Scientist: The target is a secreted protein from Pseudomonadota: MTMMVKDPGTRIDFEIDWAAAYPDGQAIVASAWAVVPDEEGGLSIAGSAHDLTQATVTLATGVAGHVYRVTNRVTMSDGQIDERSVAVRVEER

The starting minibinder is: SNEWKRLAKNRLVAVAKSPKQIDEVMSIVRDFVDEAIEEGEKDVKVIVLRRNEDGSYDAENFDLDLDGIEEELKEFYERSLKFLRR

Structure prediction before any mutation:
């Protein structure tokens, strides 16, 4: 699983390109993001969007020294539901 | 303008917010069909997406046989328009 590092005071954008998982061609019809653990001052979703093949999230905040699992769940144009996660470690810089 | 992407040699996705954009969708699809015929494809799939206010899409999938393409496009137009009006 991919690990990213983020400072608590910054916002970062992260994107998942779903096109590579669907070489015969599917488009994203819905996208949702979740962050675990859910805690006070924890890593939060400041915004999200998707286009036809890519889903994006803007991550903000987070407790220094903590690791979060960020999951994208998508519904594809044929009705398939899929998800992918990344780990985000928050560190002071 | 309408968003679209060729997802594969024989697969296109096109987006429309409303039935008012059907003529733009048809233009995109005709260009794609012309290219697919030139490349020797026998059939294509077109995915039509209608954008919802929350940014998600409703989707309808269309299989088009390139041997009878003018009748296929007429049916595609009528069905897409109905889909976009929902």
């Amino acid at each position: 699983m991919t690990m990213m590092v983020k400072d608590p005071g910054t916002r970062i954008d992260f994107e998942i390109d779903w096109a590579a998982a669907y070489p015969d061609g599917q488009a994203i019809v819905a996208s949702a993001w979740a962050v675990v653990p859910d805690e006070e001052g924890g890593l939060s979703i400041a915004g999200s969007a998707h286009d036809l093949t890519q889903a994006t999230v803007t991550l903000a905040t987070g407790v220094a020294g903590h690791v979060y699992r960020v999951t994208n769940r998508v519904t594809m144009s044929d009705g398939q539901i899929d998800e992918r996660s990344v780990a985000v470690r928050v560190e002071e810089r | 303008s309408n968003e679209w992407k060729r997802l594969a040699k024989n697969r296109l996705v096109a987006v429309a917010k409303s039935p008012k954009q059907i003529d733009e969708v048809m233009s995109i699809v005709r260009d794609f069909v012309d290219e697919a015929i030139e490349e020797g494809e026998k059939d294509v799939k077109v995915i039509v997406l209608r954008r919802n206010e929350d940014g998600s899409y409703d989707a309808e999938n269309f299989d088009l046989d390139l041997d009878g393409i003018e009748e296929e496009l007429k049916e595609f137009y009528e069905r897409s328009l109905k889909f976009l009006r929902r």

Colleague: All structures and binding outcomes here are computed, and none has been checked by experiment.

Scientist: The first step changes the binder's alanine 8 to valine. Ala8, on strand 1, grazes the target's Pro23 and Asp24. Worth it?

Colleague: Probably not; binding is predicted to fall sharply, with no reliable docking. A branched side chain may not fit beside that target loop.

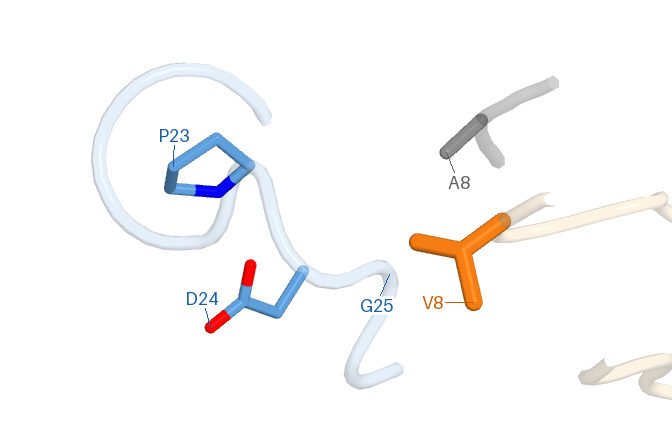
Alanine 8 to valine near target Pro23, Asp24 and Gly25, with old side chains gray, new ones orange and target residues blue. These views use one predicted model apiece and draw its polar contacts as dashes; only those that persist from model to model count as bonds in the text.

Scientist: What happens with glutamate 3 to lysine, leucine 7 to valine and tyrosine 57 to threonine? On the target, Glu3 touches Leu52, and Leu7 meets Gly25 and Gln26. Tyr57, on strand 4, lies against Val29, His50 and Leu52, hydrogen-bonding backbone to backbone with Val29.

Colleague: Predicted binding deteriorates badly, leaving no credible complex. Losing the broad aromatic ring could be responsible, but the changes can't be separated.

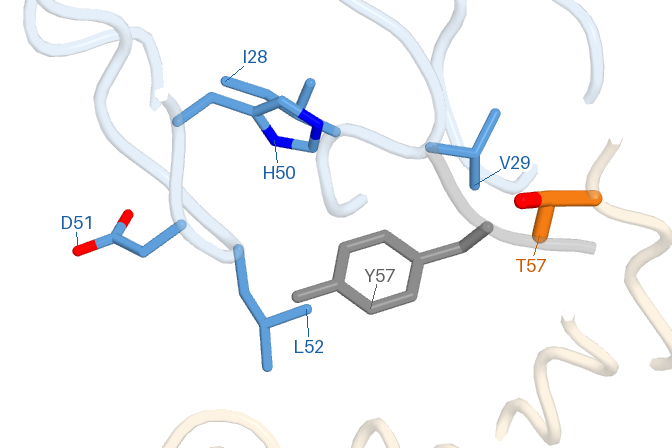
Tyrosine 57 to threonine near target Val29, His50 and Leu52.

Scientist: Give a verdict on lysine 5 to leucine, alanine 16 to proline and serine 56 to asparagine. Lys5 hydrogen-bonds to target Thr53, Ala16 sits in a loop without lasting contact, and Ser56 rests on target Ala30.

Colleague: Tighter, by prediction, so this becomes the parent. Asn56 keeps Ala30 and adds hydrogen bonds to the target's His50 and Ser31 backbone. Leu5 only brushes Leu52, and Pro16 stays clear. Binder Arg6 engages target Tyr22 and Gly25, while Glu3 and Leu7 lose their packing. The longer amide's reach may help, though this step can't assign credit.

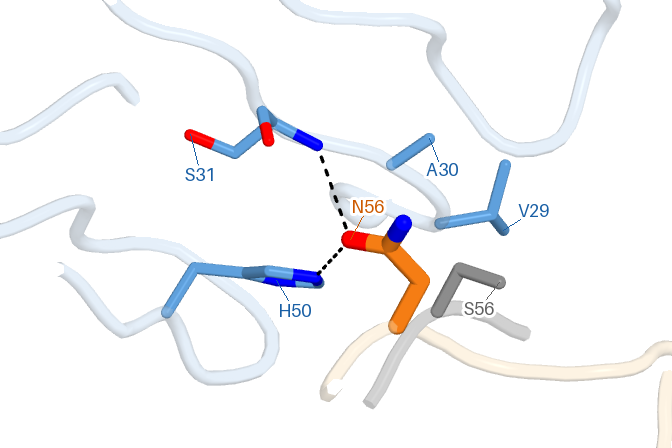
Serine 56 to asparagine near target Ala30, Ser31 and His50.

Scientist: Does alanine 8 to asparagine reduce affinity? Ala8 now sits against target Asp24.

Colleague: Yes, predicted affinity drops steeply, and no dependable pose emerges. Polar asparagine fares like greasy valine, suggesting that size is the problem.

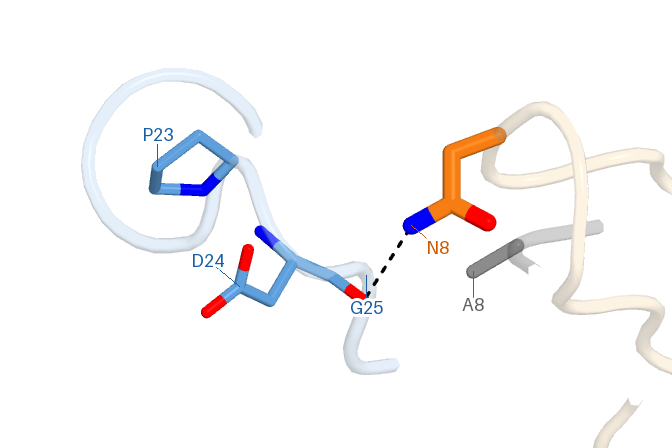
Alanine 8 to asparagine near target Pro23, Asp24 and Gly25.

Scientist: Are valine 13 to leucine, lysine 17 to glutamate and proline 19 to glutamate worthwhile? Val13, on strand 2, skims target Gly25, Ala27 and Ser77; the others are loop residues without stable contact.

Colleague: Probably not; a large loss of binding is predicted, with placement uncertain. Leucine might crowd the interface, or added negative charge might repel this acidic target.

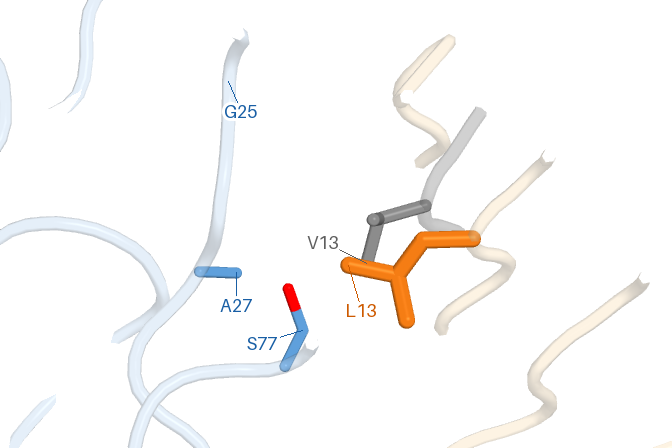
Valine 13 to leucine near target Gly25, Ala27 and Ser77.

Scientist: What happens with alanine 59 to methionine? In the parent, Ala59 on strand 4 has no consistent target contact.

Colleague: Binding probably improves in the model, and this is the new parent. Met59 reaches target Ser77, its long, flexible side chain presumably bridging a gap. That seems to outweigh binder Ile47 losing Ser77 and Arg6 losing its hydrogen bond to Gly25.

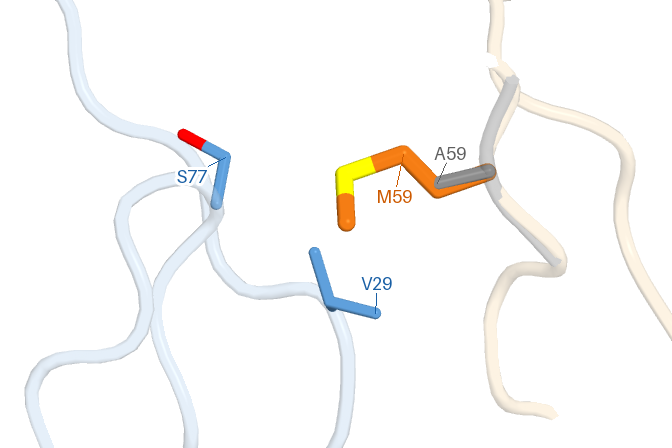
Alanine 59 to methionine near target Val29 and Ser77.

Scientist: Your verdict on arginine 6 to lysine, alanine 8 to methionine and arginine 51 to lysine? Arg6 hydrogen-bonds to the target backbone at Tyr22 and Gln26 and touches Gly25 and Thr53. Ala8 meets Asp24, and Arg51 bonds to the His50 backbone.

Colleague: Much looser, as predicted. Lys6 disengages, Met8 and Lys51 only graze their partners, and binder Arg11 loses its bond to target Asp24. Lysine keeps the charge but lacks arginine's forked hydrogen-bonding head, which may matter, as may methionine's bulk.

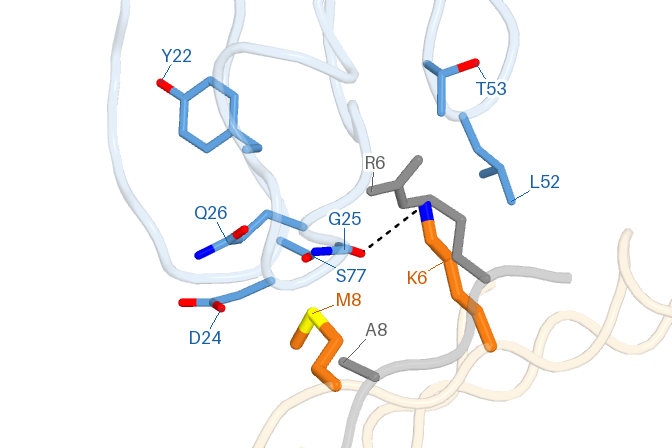
Arginine 6 to lysine and alanine 8 to methionine near target Tyr22, Asp24, Gly25 and Gln26.

Scientist: Does tyrosine 57 to glycine reduce affinity? Tyr57 keeps its backbone bond and covers target Val29, His50, Asp51 and Leu52.

Colleague: Yes, greatly, in the prediction, and no convincing complex forms. Glycine strips away the packing surface and may also loosen the strand.

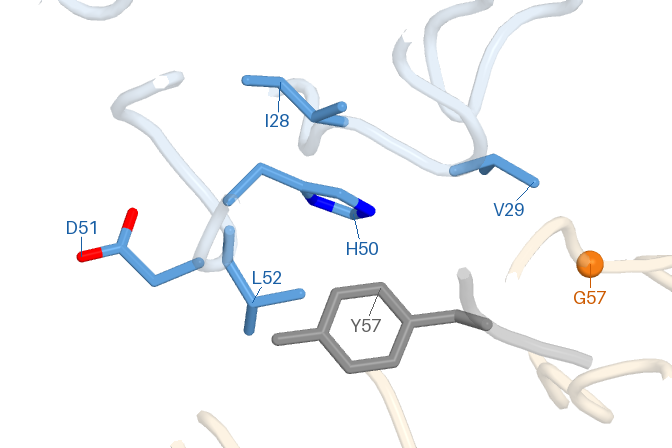
Tyrosine 57 to glycine near target Val29, His50, Asp51 and Leu52.

Scientist: How about valine 13 to alanine? Val13 rests on target Ala27. Worth it?

Colleague: Probably not; expected binding falls heavily, without a trustworthy pose. Alanine likely leaves a hollow where valine supplies nonpolar contact.

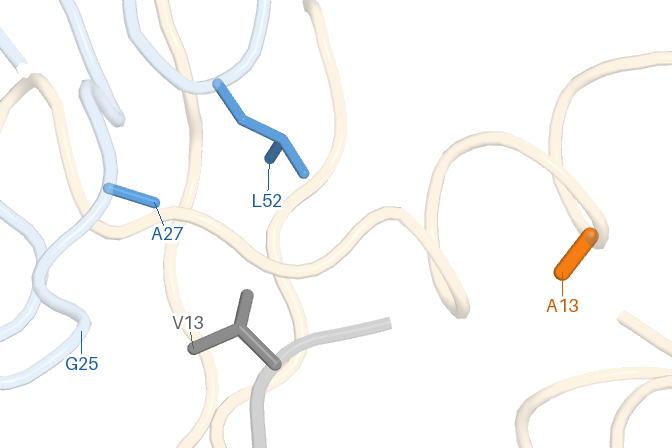
Valine 13 to alanine, overlaid on the parent's pose, near target Gly25, Ala27 and Leu52.

Scientist: What happens with glutamate 3 to isoleucine? This loop residue just brushes target Leu52.

Colleague: Predicted binding stays about level, so the parent stands. Ile3 makes no lasting contact. Binder Leu5 settles against Leu52 and Leu7 against Gly25 and Gln26, while Arg6 loses Tyr22, Gly25 and Gln26. The exchanges may cancel.

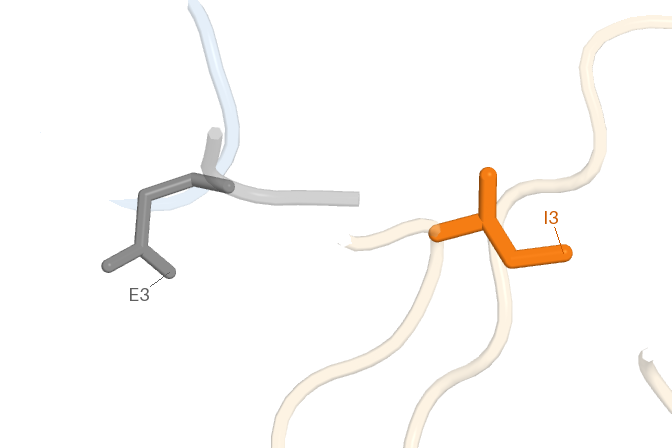
Glutamate 3 to isoleucine, with the parent overlaid on the new pose and no target residue near enough to draw.

Scientist: A verdict on arginine 6 to glutamate, valine 15 to threonine and leucine 49 to methionine? Arg6 has its backbone bonds to target Tyr22 and Gln26, Val15 leans on Leu52, and Leu49 skims Ala27, Val29 and Leu52.

Colleague: Far looser, the prediction says, with no settled docking. Glutamate can't donate hydrogen bonds to backbone carbonyls, and threonine brings a hydroxyl beside greasy Leu52. Any of the changes could contribute.

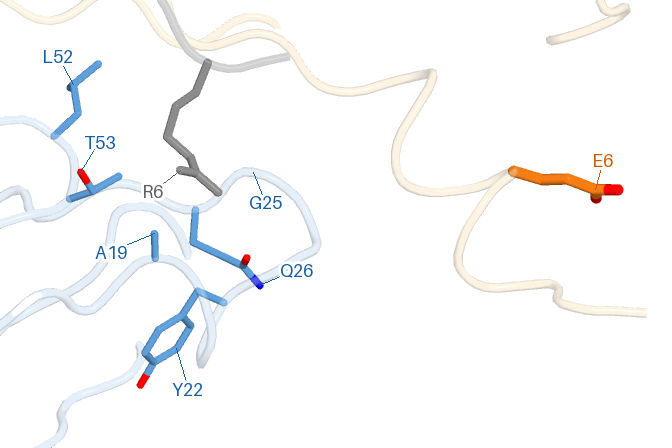
Arginine 6 to glutamate, overlaid on the parent's pose, near target Tyr22, Gly25, Gln26 and Thr53.

Scientist: Does tyrosine 57 to glutamate reduce affinity? It replaces the ring spanning target Val29 and His50 through Leu52.

Colleague: Yes, computed affinity is much lower. Glu57 retains Val29, backbone bond included, and hydrogen-bonds to His50, but gives up Asp51 and Leu52. Binder Gly55 and Asn56 lose their bonds to His50, and Arg11 its bond to Asp24. Backbone pairing apparently isn't enough without the ring.

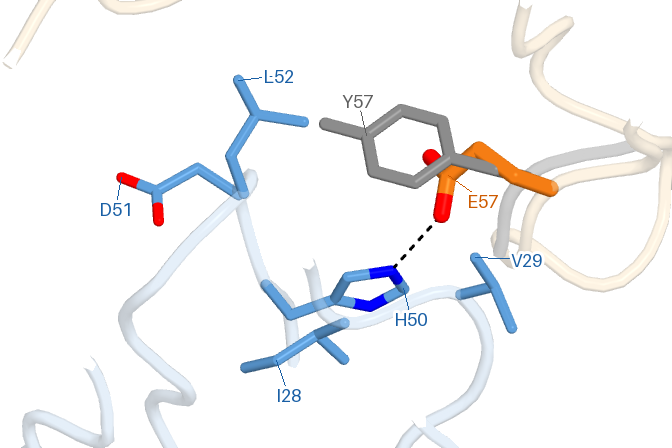
Tyrosine 57 to glutamate near target Val29, His50, Asp51 and Leu52.

Scientist: Is asparagine 56 to serine worthwhile? Asn56 touches target Ala30 and bonds to Ser31 and His50.

Colleague: Probably not; predicted binding collapses and the pose becomes unreliable. Serine is likely too short for those bonds. This isolates Asn56's value in this parent, although the starting design docks with serine.

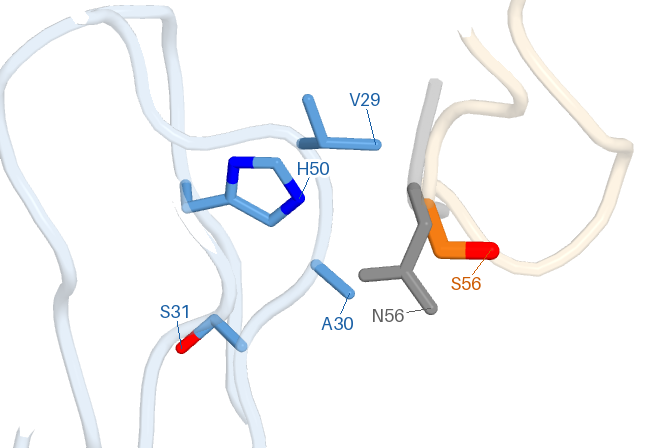
Asparagine 56 to serine near target Ala30, Ser31 and His50.

Scientist: What happens with glutamate 3 to tryptophan? Glu3 still only grazes target Leu52.

Colleague: Modelled binding improves, making this the parent. Trp3 also only grazes Leu52. Binder Leu7 regains Gly25 and Gln26, and Arg11 bonds to the Gly25 backbone, while Arg6 lets go of Tyr22, Gly25 and Gln26. Isoleucine causes similar shifts without a gain, so the contacts don't fully explain this.

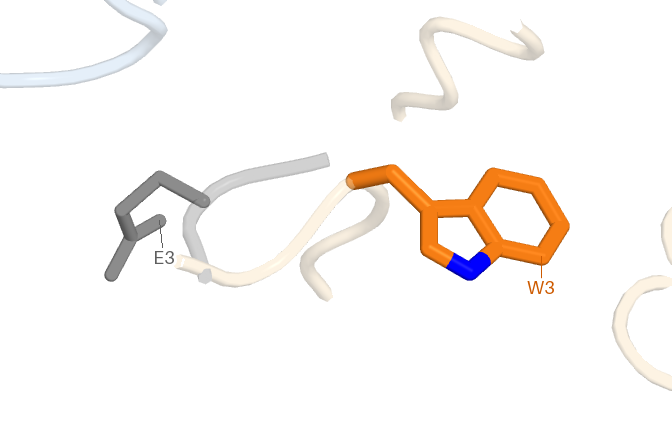
Glutamate 3 to tryptophan, with the earlier binder overlaid on the new pose and no target residue near enough to draw.

Scientist: Your verdict on valine 13 to glycine, arginine 51 to glutamine and methionine 59 to valine? On the target, Val13 touches Ala27 and Leu52, Arg51 bonds to the His50 backbone, and Met59 meets Ser77.

Colleague: Predicted to be far looser, with no believable complex. Each change shortens a contacting side chain. Val13's removal may suffice, given the alanine result, but it isn't isolated here.

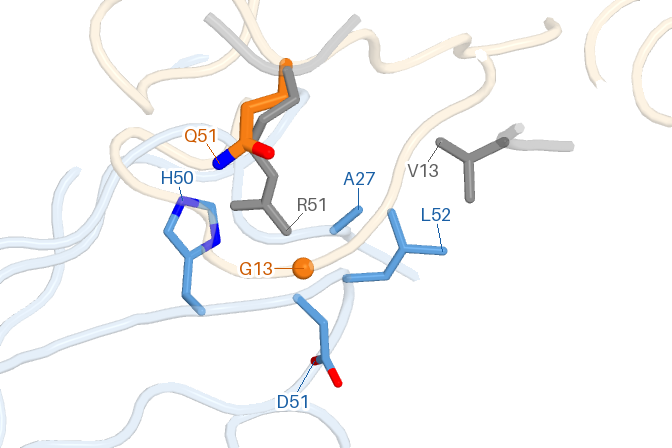
Valine 13 to glycine and arginine 51 to glutamine, overlaid on the parent's pose, near target Ala27, His50 and Leu52.

Scientist: Do leucine 5 to alanine, arginine 11 to alanine and tyrosine 57 to arginine reduce affinity? Leu5 brushes target Leu52 and Thr53, Arg11 bonds to the Asp24 and Gly25 backbone, and Tyr57 covers Val29 and His50 through Leu52.

Colleague: Yes, expected affinity plunges, and docking is uncertain. Alanine can't make Arg11's bonds, and flexible arginine probably substitutes poorly for the ring, though the blame can't be divided.

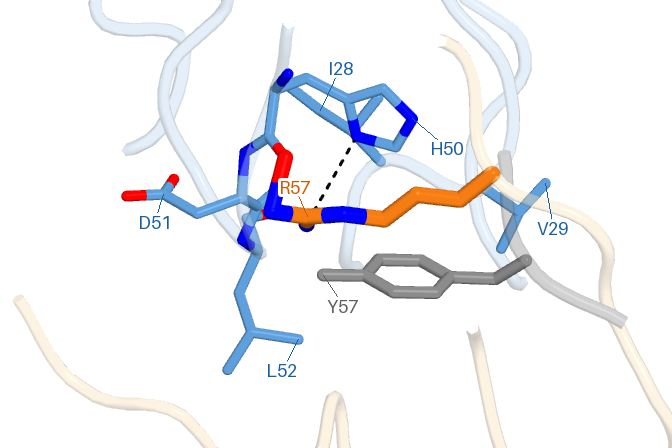
Tyrosine 57 to arginine near target Val29, His50, Asp51 and Leu52.

Scientist: Which design comes out best?

Colleague: The parent carrying Trp3, Leu5, Pro16, Asn56 and Met59. It has a confidently modelled interface and is predicted to bind far better than the start: SNWWLRLAKNRLVAVPKSPKQIDEVMSIVRDFVDEAIEEGEKDVKVIVLRRNEDGNYDMENFDLDLDGIEEELKEFYERSLKFLRR

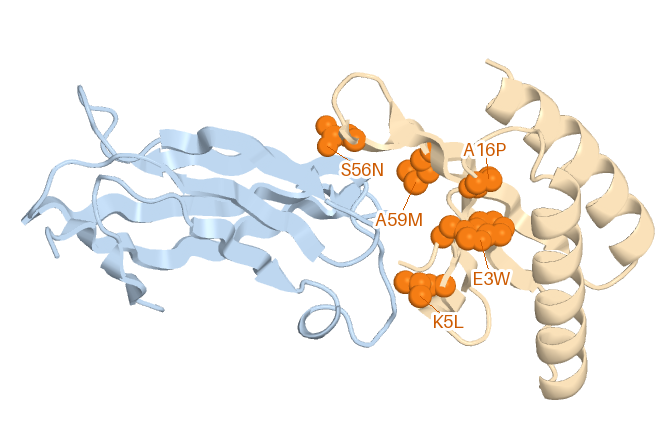
The final complex, with the target pale blue, the binder pale orange and side chains differing from the start as orange spheres.

Scientist: So what does this target want?

Colleague: The predictions favor binder strand 4 pairing with target Val29, with aromatic Tyr57 spread over His50 through Leu52, Asn56's amide reaching Ser31 and His50, and long Met59 against Ser77. They favor Val13 against the target's Ala27 and Leu52, a small Ala8 and, for unclear reasons, Trp3.

Binder Leu7 and Val15 add nonpolar contact, while Arg11 and Arg51 hydrogen-bond to the target backbone at Asp24, Gly25 and His50, though none is changed alone. The predictions argue against enlarging binder position 8, shrinking 13 or 56, and giving up the ring at 57.